The target is a bacterial TIGR01212 family radical SAM protein.

Target sequence: MTHVVRSRYNSYGAYLKERFGCRVYKVIVDAGFTCPNRDGTVAVGGCTYCNNDSFRPEAVDRLRPIREQVASGIEYLRRRYRARKFIVYFQPFTNTYAPLERLIPLYESALDHPEVIGLAVGTRPDCVDDAKIAWFEALARTSFVTLEYGLESIYDRTLARINRGHDYAAWLDAVARTRGRGIHLCAHLILGFPWESRDEMLAMAPALSGVGIDFLKLHHLHVVRHTALGREYQREPFPVLAYQEYLDLVAEFLERLNPAIRLERLFGLAPDSELIAPRWGKTKAEIQHDIEQNLAQRDTYQGRLYAERREIDPVAGRGPRLRQVEAVTGGEHASGKRRPPELHGRGEVS

Starting minibinder sequence: MSIEDLGFRFIKTLTEDEIKKKLRKILGPEKKFELVPEQEGDEKFLFIEYLNSDDDDDQLFNLRPNPNDPNKWDVYDYDPDGKSSLII

Computed backbone of the complex, before any changes:
């Protein structure tokens, strides 16, 4: 058998490259939505850490048609990156926060471009209903579809404190209603809220490992201008994660995470003009490299401390099955399906 | 639509030699690359050209001329999530 070199973590980018034959780029579009925790439906004021308004073009009603935004973004990415395949990413605010009949034309116009292979739709768990999920399920039969449910934390005290307007149970319900339908599920998690302990942050890895998500965006807390959290910080600064502290936290988080979950990102980036703290002075490529070097120096990998729990169930065939991580150590990573690794996902023993 | 609206984020200003040193550290000793000046309309940038195959589309840095020093480059990151990275 050929030695198969495994990455020390399961990369979303590597997965897309393997599946689609080249690197896939996201084209960000702004459809002019808002959020229910801003407009008084469940709360007002929005998330305490959120600054979508400072990134949005100034007049929502004057946004260009989605088709034009897609064409412009593709032209730029094709020119600067030699990009060939694209996912349209509905990013700002809550992109399912309208009746389905309004959503469909927007999503369909994004898919009209022949180089678009799919959609990623950022939304809240309380903004999807069965009809929307069924529509995405039908679309997923012919396109690569991701629903990105913002979570931020599994702790209800944190969700309340940041004004999410839903609890962890509501997020779990949205995932349960969506999973198993050919729709990819992405969770977004913030590490470094000053009232969460390190142990609480690490405990989120095993908690999310069994709920049925495909992808995870991992992000350190940014304190940004024009947010409630930013104003709180400027009045009375609280601790934020130092650079090395974050590298170590990510490594330990990944050790505890189901190796089948693909990491879409391992850290956050904010515009320099909006960022108050932390200011690490690192590029994306540098942070990515340093995370990988830290994993190598620790001789560790995603899932090294993960064990899928198996329940003995009197009714046969229920409960999660035991899975093993295919071990890759010493920086050599190898494997096969052979099939290669195949960064597709699991470092399991097969 | 501004470059920030496309998800680019300014990080720092570096000389070409500093950029090459950082790329060497990130890419390791065996990856061969060049920094190639490119122009699209009035916009100038450095493209990272890979010489030994199949990572040709991986632009680790977006490099634009510094307006105040012709020997330096402004380094941008592309991050499609950057505008709302604290949400979703």
């Amino acid at each position: 058998m050929t030695h198969v070199v495994r990455s020390r973590y399961n990369s979303y980018g590597a997965y897309l490259k393997e599946r689609f034959g080249c690197r896939v780029y996201k084209v960000i579009v702004d459809a002019g939505f808002t959020c229910p925790n801003r407009d008084g439906t469940v709360a007002v004021g929005g998330c305490t850490y959120c600054n979508n308004d400072s990134f949005r073009p100034e007049a929502v009603d004057r946004l260009r048609p989605i088709r034009e935004q897609v064409a412009s973004g593709i032209e730029y990415l094709r020119r600067r990156y030699r990009a060939r395949k694209f996912i349209v990413y509905f990013q700002p605010f809550t992109n399912t926060y309208a009746p389905l009949e309004r959503l469909i034309p927007l999503y369909e116009s994004a898919l009209d471009h022949p180089e678009v292979i799919g959609l990623a739709v950022g939304t809240r768990p309380d903004c999807v209903d069965d009809a929307k999920i069924a529509w995405f399920e039908a679309l997923a039969r012919t396109s690569f579809v991701t629903l990105e449910y913002g979570l931020e934390s599994i702790y209800d005290r944190t969700l309340a404190r940041i004004n999410r307007g839903h609890d962890y149970a509501a997020w779990l319900d949205a995932v349960a209603r969506t999973r198993g339908r050919g729709i990819h599920l992405c969770a977004h998690l913030i590490l470094g809220f000053p009232w969460e302990s390190r142990d609480e942050m690490l405990a989120m890895a095993p908690a999310l490992s069994g709920v049925g998500i495909d992808f995870l965006k991992l992000h350190h807390l940014h304190v940004v201008r024009h947010t409630a959290l930013g104003r709180e910080y400027q009045r009375e600064p609280f601790p934020v994660l130092a650079y090395q502290e974050y590298l170590d936290l990510v490594a330990e988080f990944l050790e505890r995470l189901n190796p089948a979950i693909r990491l879409e990102r391992l850290f956050g980036l904010a515009p320099d003009s909006e960022l108050i703290a932390p200011r690490w002075g690192k590029t994306k490529a540098e942070i990515q490299h340093d995370i990988e070097q830290n994993l190598a120096q620790r001789d560790t990998y995603q899932g090294r401390l993960y064990a899928e729990r198996r329940e003995i169930d009197p009714v046969a065939g229920r409960g999660p099955r035991l899975r093993q991580v295919e071990a890759v150590t010493g920086g050599e990573h190898a494997s096969g399906k052979r099939r290669p690794p195949e960064l597709h996902g699991r470092g399991e023993v097969s | 639509m501004s470059i920030e609206d496309l998800g680019f984020r300014f990080i720092k200003t570096l000389t070409e030699d500093e950029i090459k040193k950082k790329l060497r550290k990130i890419l390791g000793p065996e990856k061969k690359f060049e920094l190639v000046p490119e122009q699209e309309g009035d916009e100038k940038f450095l493209f990272i050209e890979y010489l030994n195959s199949d990572d040709d589309d991986d632009q680790l840095f977006n490099l634009r001329p510094n307006p105040n020093d012709p020997n330096k480059w402004d380094v941008y990151d592309y991050d499609p999530d950057g505008k709302s990275s604290l949400i979703i």

All structures and binding effects here are computed rather than measured, so they may be mistaken.

Is the binder with R9V predicted to be weaker or stronger?

Result: Much stronger, and this mutant becomes the baseline. In the binder's first strand, valine rests against target A270 and P271 as arginine did, and a small nonpolar side chain may suit that patch better. The binder also shifts, and its N62 gains a hydrogen bond to target Y76.

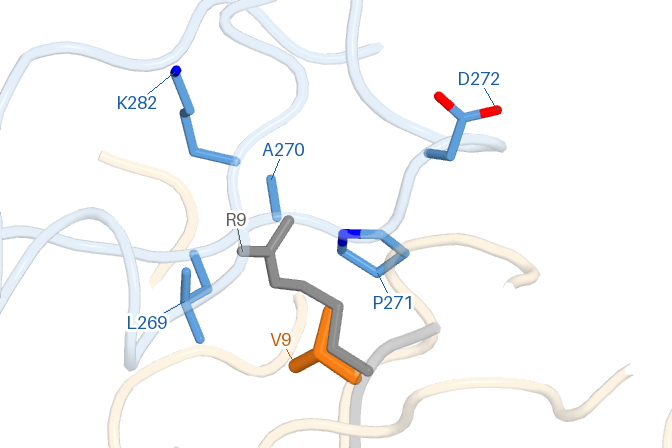
R9V near target L269, A270 and P271, with the old side chain gray, the new one orange and target residues blue. These views use one predicted model apiece and draw its polar contacts as dashes; the discussion ignores those that don't recur across predictions.

Would P80N likely compromise the binder's hold on the target?

Result: Yes, probably severely. This loop proline lies against target K26, I28 and S350, and with asparagine the binder cannot be placed reliably. The ring may supply both nonpolar contact and a rigid turn.

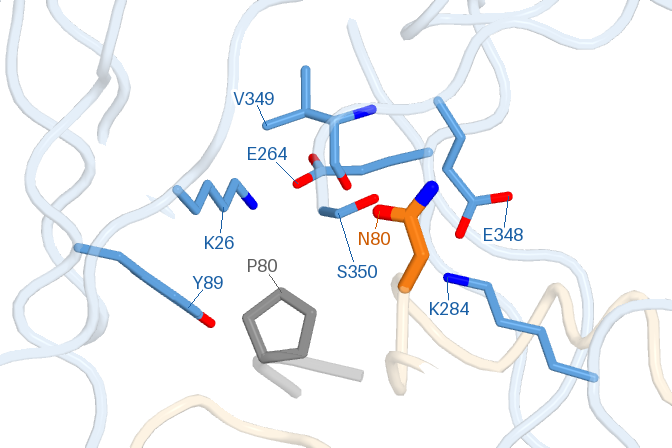
P80N, laid onto the baseline pose, near target K26, Y89 and S350.

Assume V75S is introduced. Is binding predicted to drop?

Result: Yes, it is predicted to drop sharply. Either residue only grazes target T283, so direct contact explains little. The binder shifts and its K12 loses a hydrogen bond to the backbone of target G281, suggesting that this fifth-strand valine supports the binder's shape.

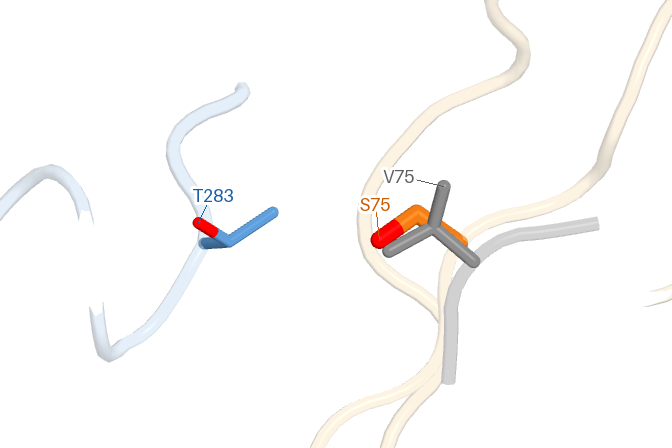
V75S beside target T283.

Is predicted binding impaired by L60S?

Result: Yes, greatly. This loop leucine hardly reaches target A285, yet the mutant has no dependable bound position. A small polar residue may disrupt packing within the binder.

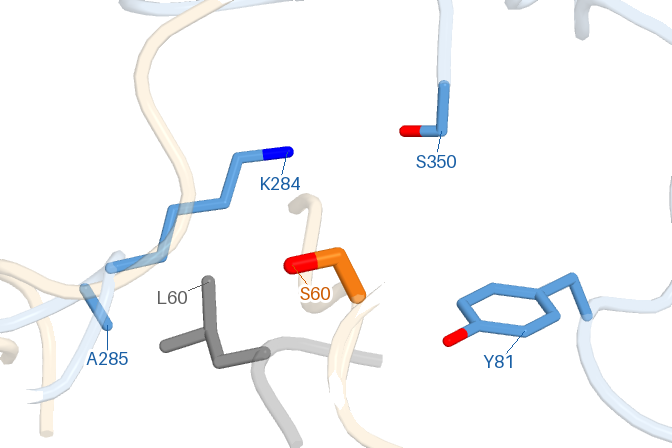
L60S, laid onto the baseline pose, near target Y81, K284 and A285.

Is it correct to say that Y78F outperforms the baseline in predicted binding?

Result: Incorrect; it falls far short. The tyrosine, in the binder's fifth strand, touches target L77 and hydrogen-bonds to the backbone of target K26. Phenylalanine lacks only the hydroxyl yet gives no reliable complex, so that bond probably matters.

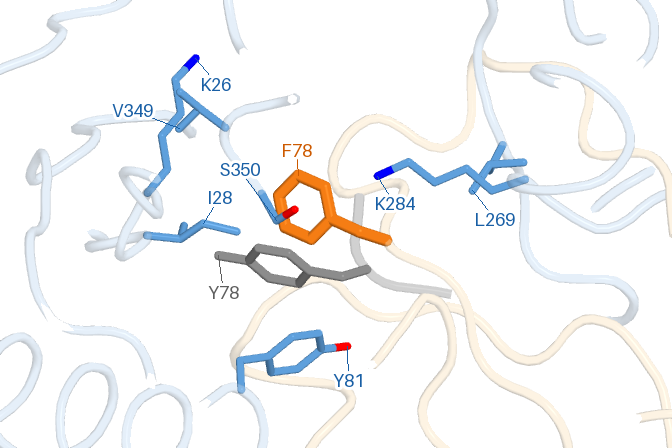
Y78F, laid onto the baseline pose, near target K26, I28 and K284.

Is the binder expected to bind better with F47D/D57W/R64W?

Result: No, far worse. Third-strand position 47 trades packing on target R82 for a salt bridge to target R80. Loop position 57 still only brushes target R23, and fourth-strand position 64 sheds a like-charge pairing with target R80 but finds no steady partner. The binder shifts, and its F8 leaves target Y76 and Y81. No single change can be blamed.

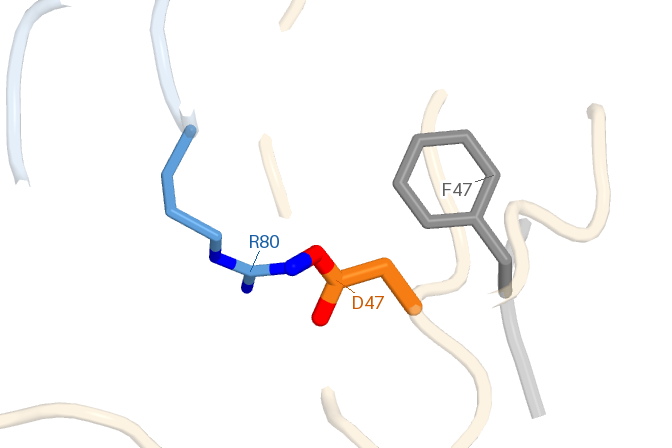
F47D beside target R80, with the old binder laid onto the new pose.

Weaker or stronger in the prediction: the binder with Q59E?

Result: Weaker. This loop position still leans on target Y81, but binder E49 and D56 lose their salt bridges to target R82 and K17, respectively. Another negative charge may unsettle an already acidic loop.

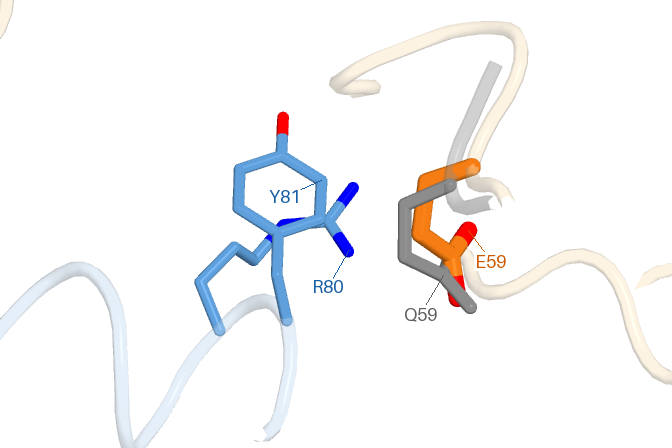
Q59E near target R80 and Y81.

Would D77S likely loosen the binder's grip?

Result: Yes, probably by a lot. In the fifth strand, serine still touches target K284 but loses aspartate's hydrogen bond to that residue's backbone. It may be too short to make the same link.

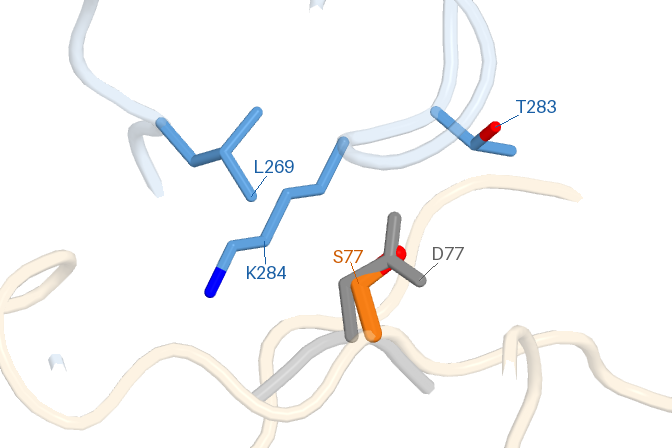
D77S near target L269, T283 and K284.

Suppose the binder carries N62M. Is binding predicted to fall?

Result: Yes, steeply. In the fourth strand, a hydrogen bond to target Y76 gives way to simple packing. The pose shifts, separating binder I26 from target H289 and binder F61 from target A285. Nonpolar contact seems a poor substitute for that bond.

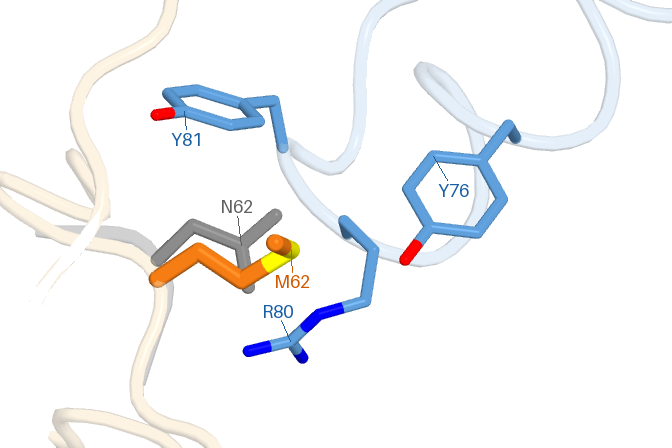
N62M near target Y76, R80 and Y81.

Is modelled binding impaired by M1V/K22N/D77T?

Result: Yes, badly. In the baseline, terminal M1 touches target R64 and S72, first-helix K22 forms a salt bridge with target E286, and binder D77 bonds to the backbone of target K284. The mutant finds no convincing placement. Removing the two charged groups could explain this, but the changes cannot be separated.

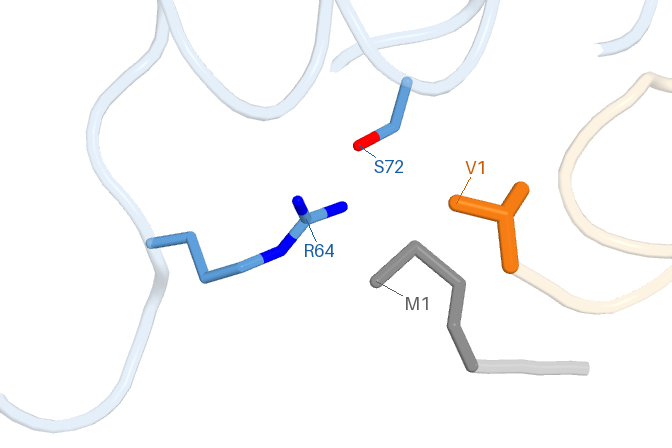
M1V, laid onto the baseline pose, near target R64 and S72.

Is it correct that I26V/F45Y/N62Q is predicted to bind better than the baseline?

Result: Incorrect; it underperforms. First-helix V26 retains contact with target A285, E286 and H289, third-strand Y45 adds a hydrogen bond to target R80, and binder Q62 bonds to target Y81 as well as Y76. However, the binder shifts and its I3 and F8 leave target Y76, which may outweigh the added bonds.

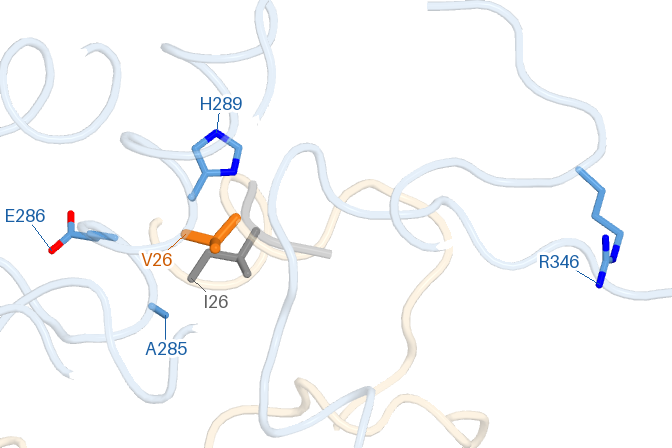
I26V near target A285, E286 and H289.

Does the binder bind better in the model with Y78S?

Result: No, far worse. Serine lacks the ring that meets target L77 and probably cannot reach the backbone of target K26, and no trustworthy complex emerges. Together with Y78F, this suggests that the position needs both ring and hydroxyl.

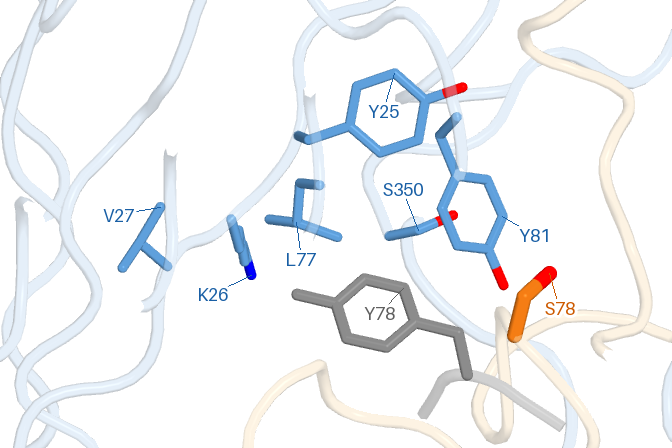
Y78S, laid onto the baseline pose, near target Y25, K26 and L77.

Is predicted binding weaker or stronger with I26V/F45Y/D58E?

Result: Stronger, and all three changes join R9V in the baseline. Loop residue E58 forms a salt bridge with target R23, which aspartate merely touched, plausibly thanks to its longer reach. Binder V26 keeps target A285 and H289 but loses E286, while binder Y45 stays on target R80. The pose shifts, and binder K25 pairs with target D290. Comparison with I26V/F45Y/N62Q suggests that adding E58, keeping N62, or both make the difference.

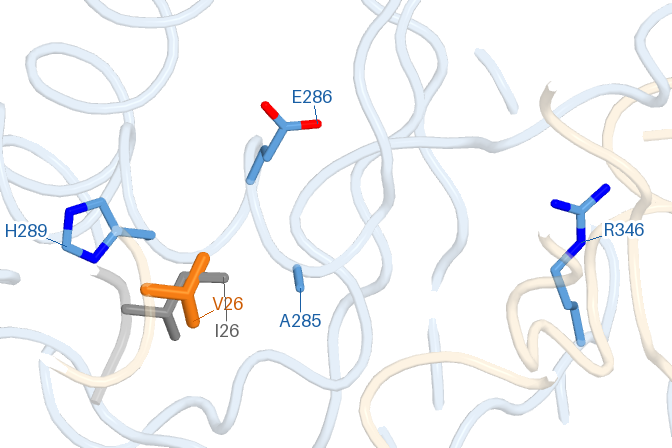
I26V with target A285, E286, H289 and R346.

Would I88F likely compromise the binder's hold?

Result: Yes, a large loss is expected. The binder's last residue gives up packing on target Y49, and in a shifted pose makes a backbone hydrogen bond to target T283. The bulkier ring may not fit where isoleucine sits.

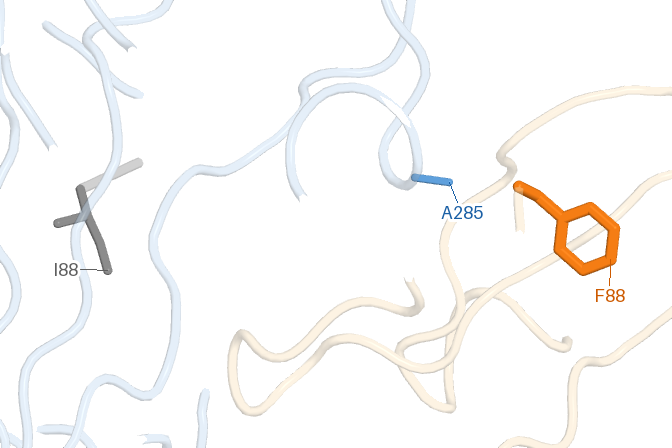
I88F near target A285, with the old binder laid onto the new pose.

Assume I87V is introduced. Is binding predicted to drop?

Result: No, it is predicted to stay about level, and the baseline keeps isoleucine. This second-helix residue only skims target Y49 and Q91, and valine still skims Y49, so trimming it seems to cost little.

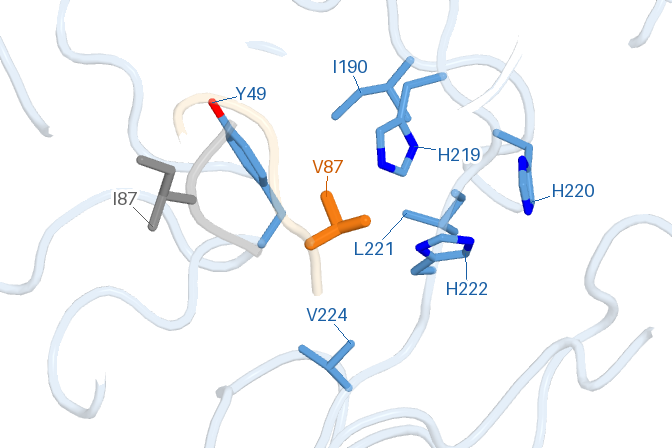
I87V near target Y49, H222 and V224, with the old binder laid onto the new pose.

Is predicted binding impaired by K25Y?

Result: Not at all; it is enhanced, and the change is kept. In the first helix, lysine touches target H289 and forms a salt bridge with target D290. Tyrosine packs against both and hydrogen-bonds to D290, so its ring may add surface while its hydroxyl preserves a polar link. Neighbouring binder V26 also regains contact with target E286.

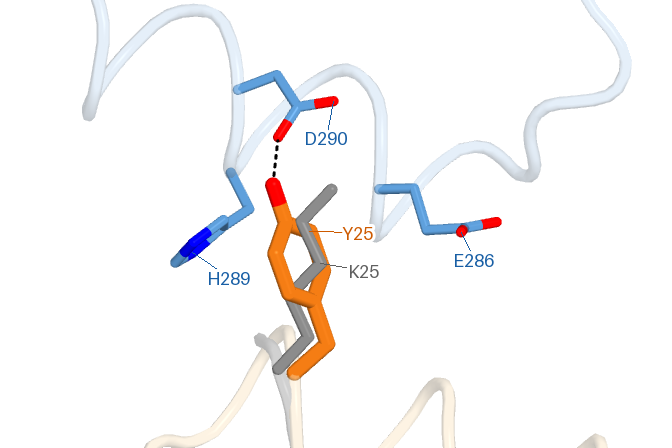
K25Y near target E286, H289 and D290.

Which design comes out best overall?

It is R9V/K25Y/I26V/F45Y/D58E, predicted to bind far better than the start, with a confidently modelled interface.

Final sequence: MSIEDLGFVFIKTLTEDEIKKKLRYVLGPEKKFELVPEQEGDEKYLFIEYLNSDDDDEQLFNLRPNPNDPNKWDVYDYDPDGKSSLII

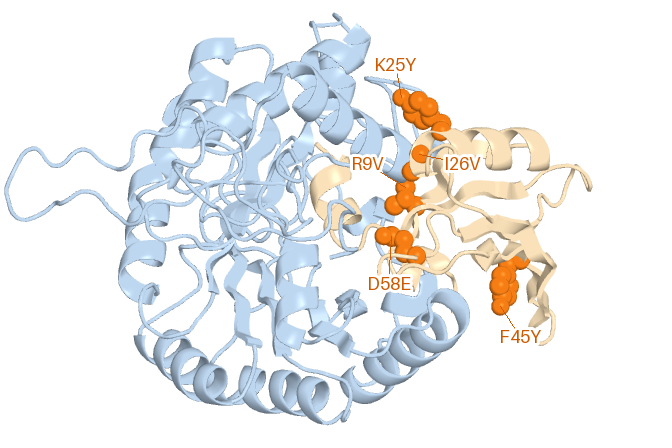
The final complex, with the target pale blue, the binder pale orange and side chains that differ from the start as orange spheres.

What does this target want from a binder?

The predictions favor a core of binder D77, Y78 and P80: an aspartate and a tyrosine that bond to the target backbone at K284 and K26, and a proline against target K26 and I28. Around it, they favor a small nonpolar residue at binder position 9 for target A270 and P271, tyrosine at binder position 25 for target H289 and D290, and asparagine at binder position 62 for target Y76. Binder E58, facing target R23, is favored in company with V26 and Y45.

The predictions argue against serine in place of binder L60 or V75, even though those residues scarcely meet the target. They also disfavor an acid at binder position 59, methionine at 62, phenylalanine at 88, and the loss of either ring or hydroxyl at 78.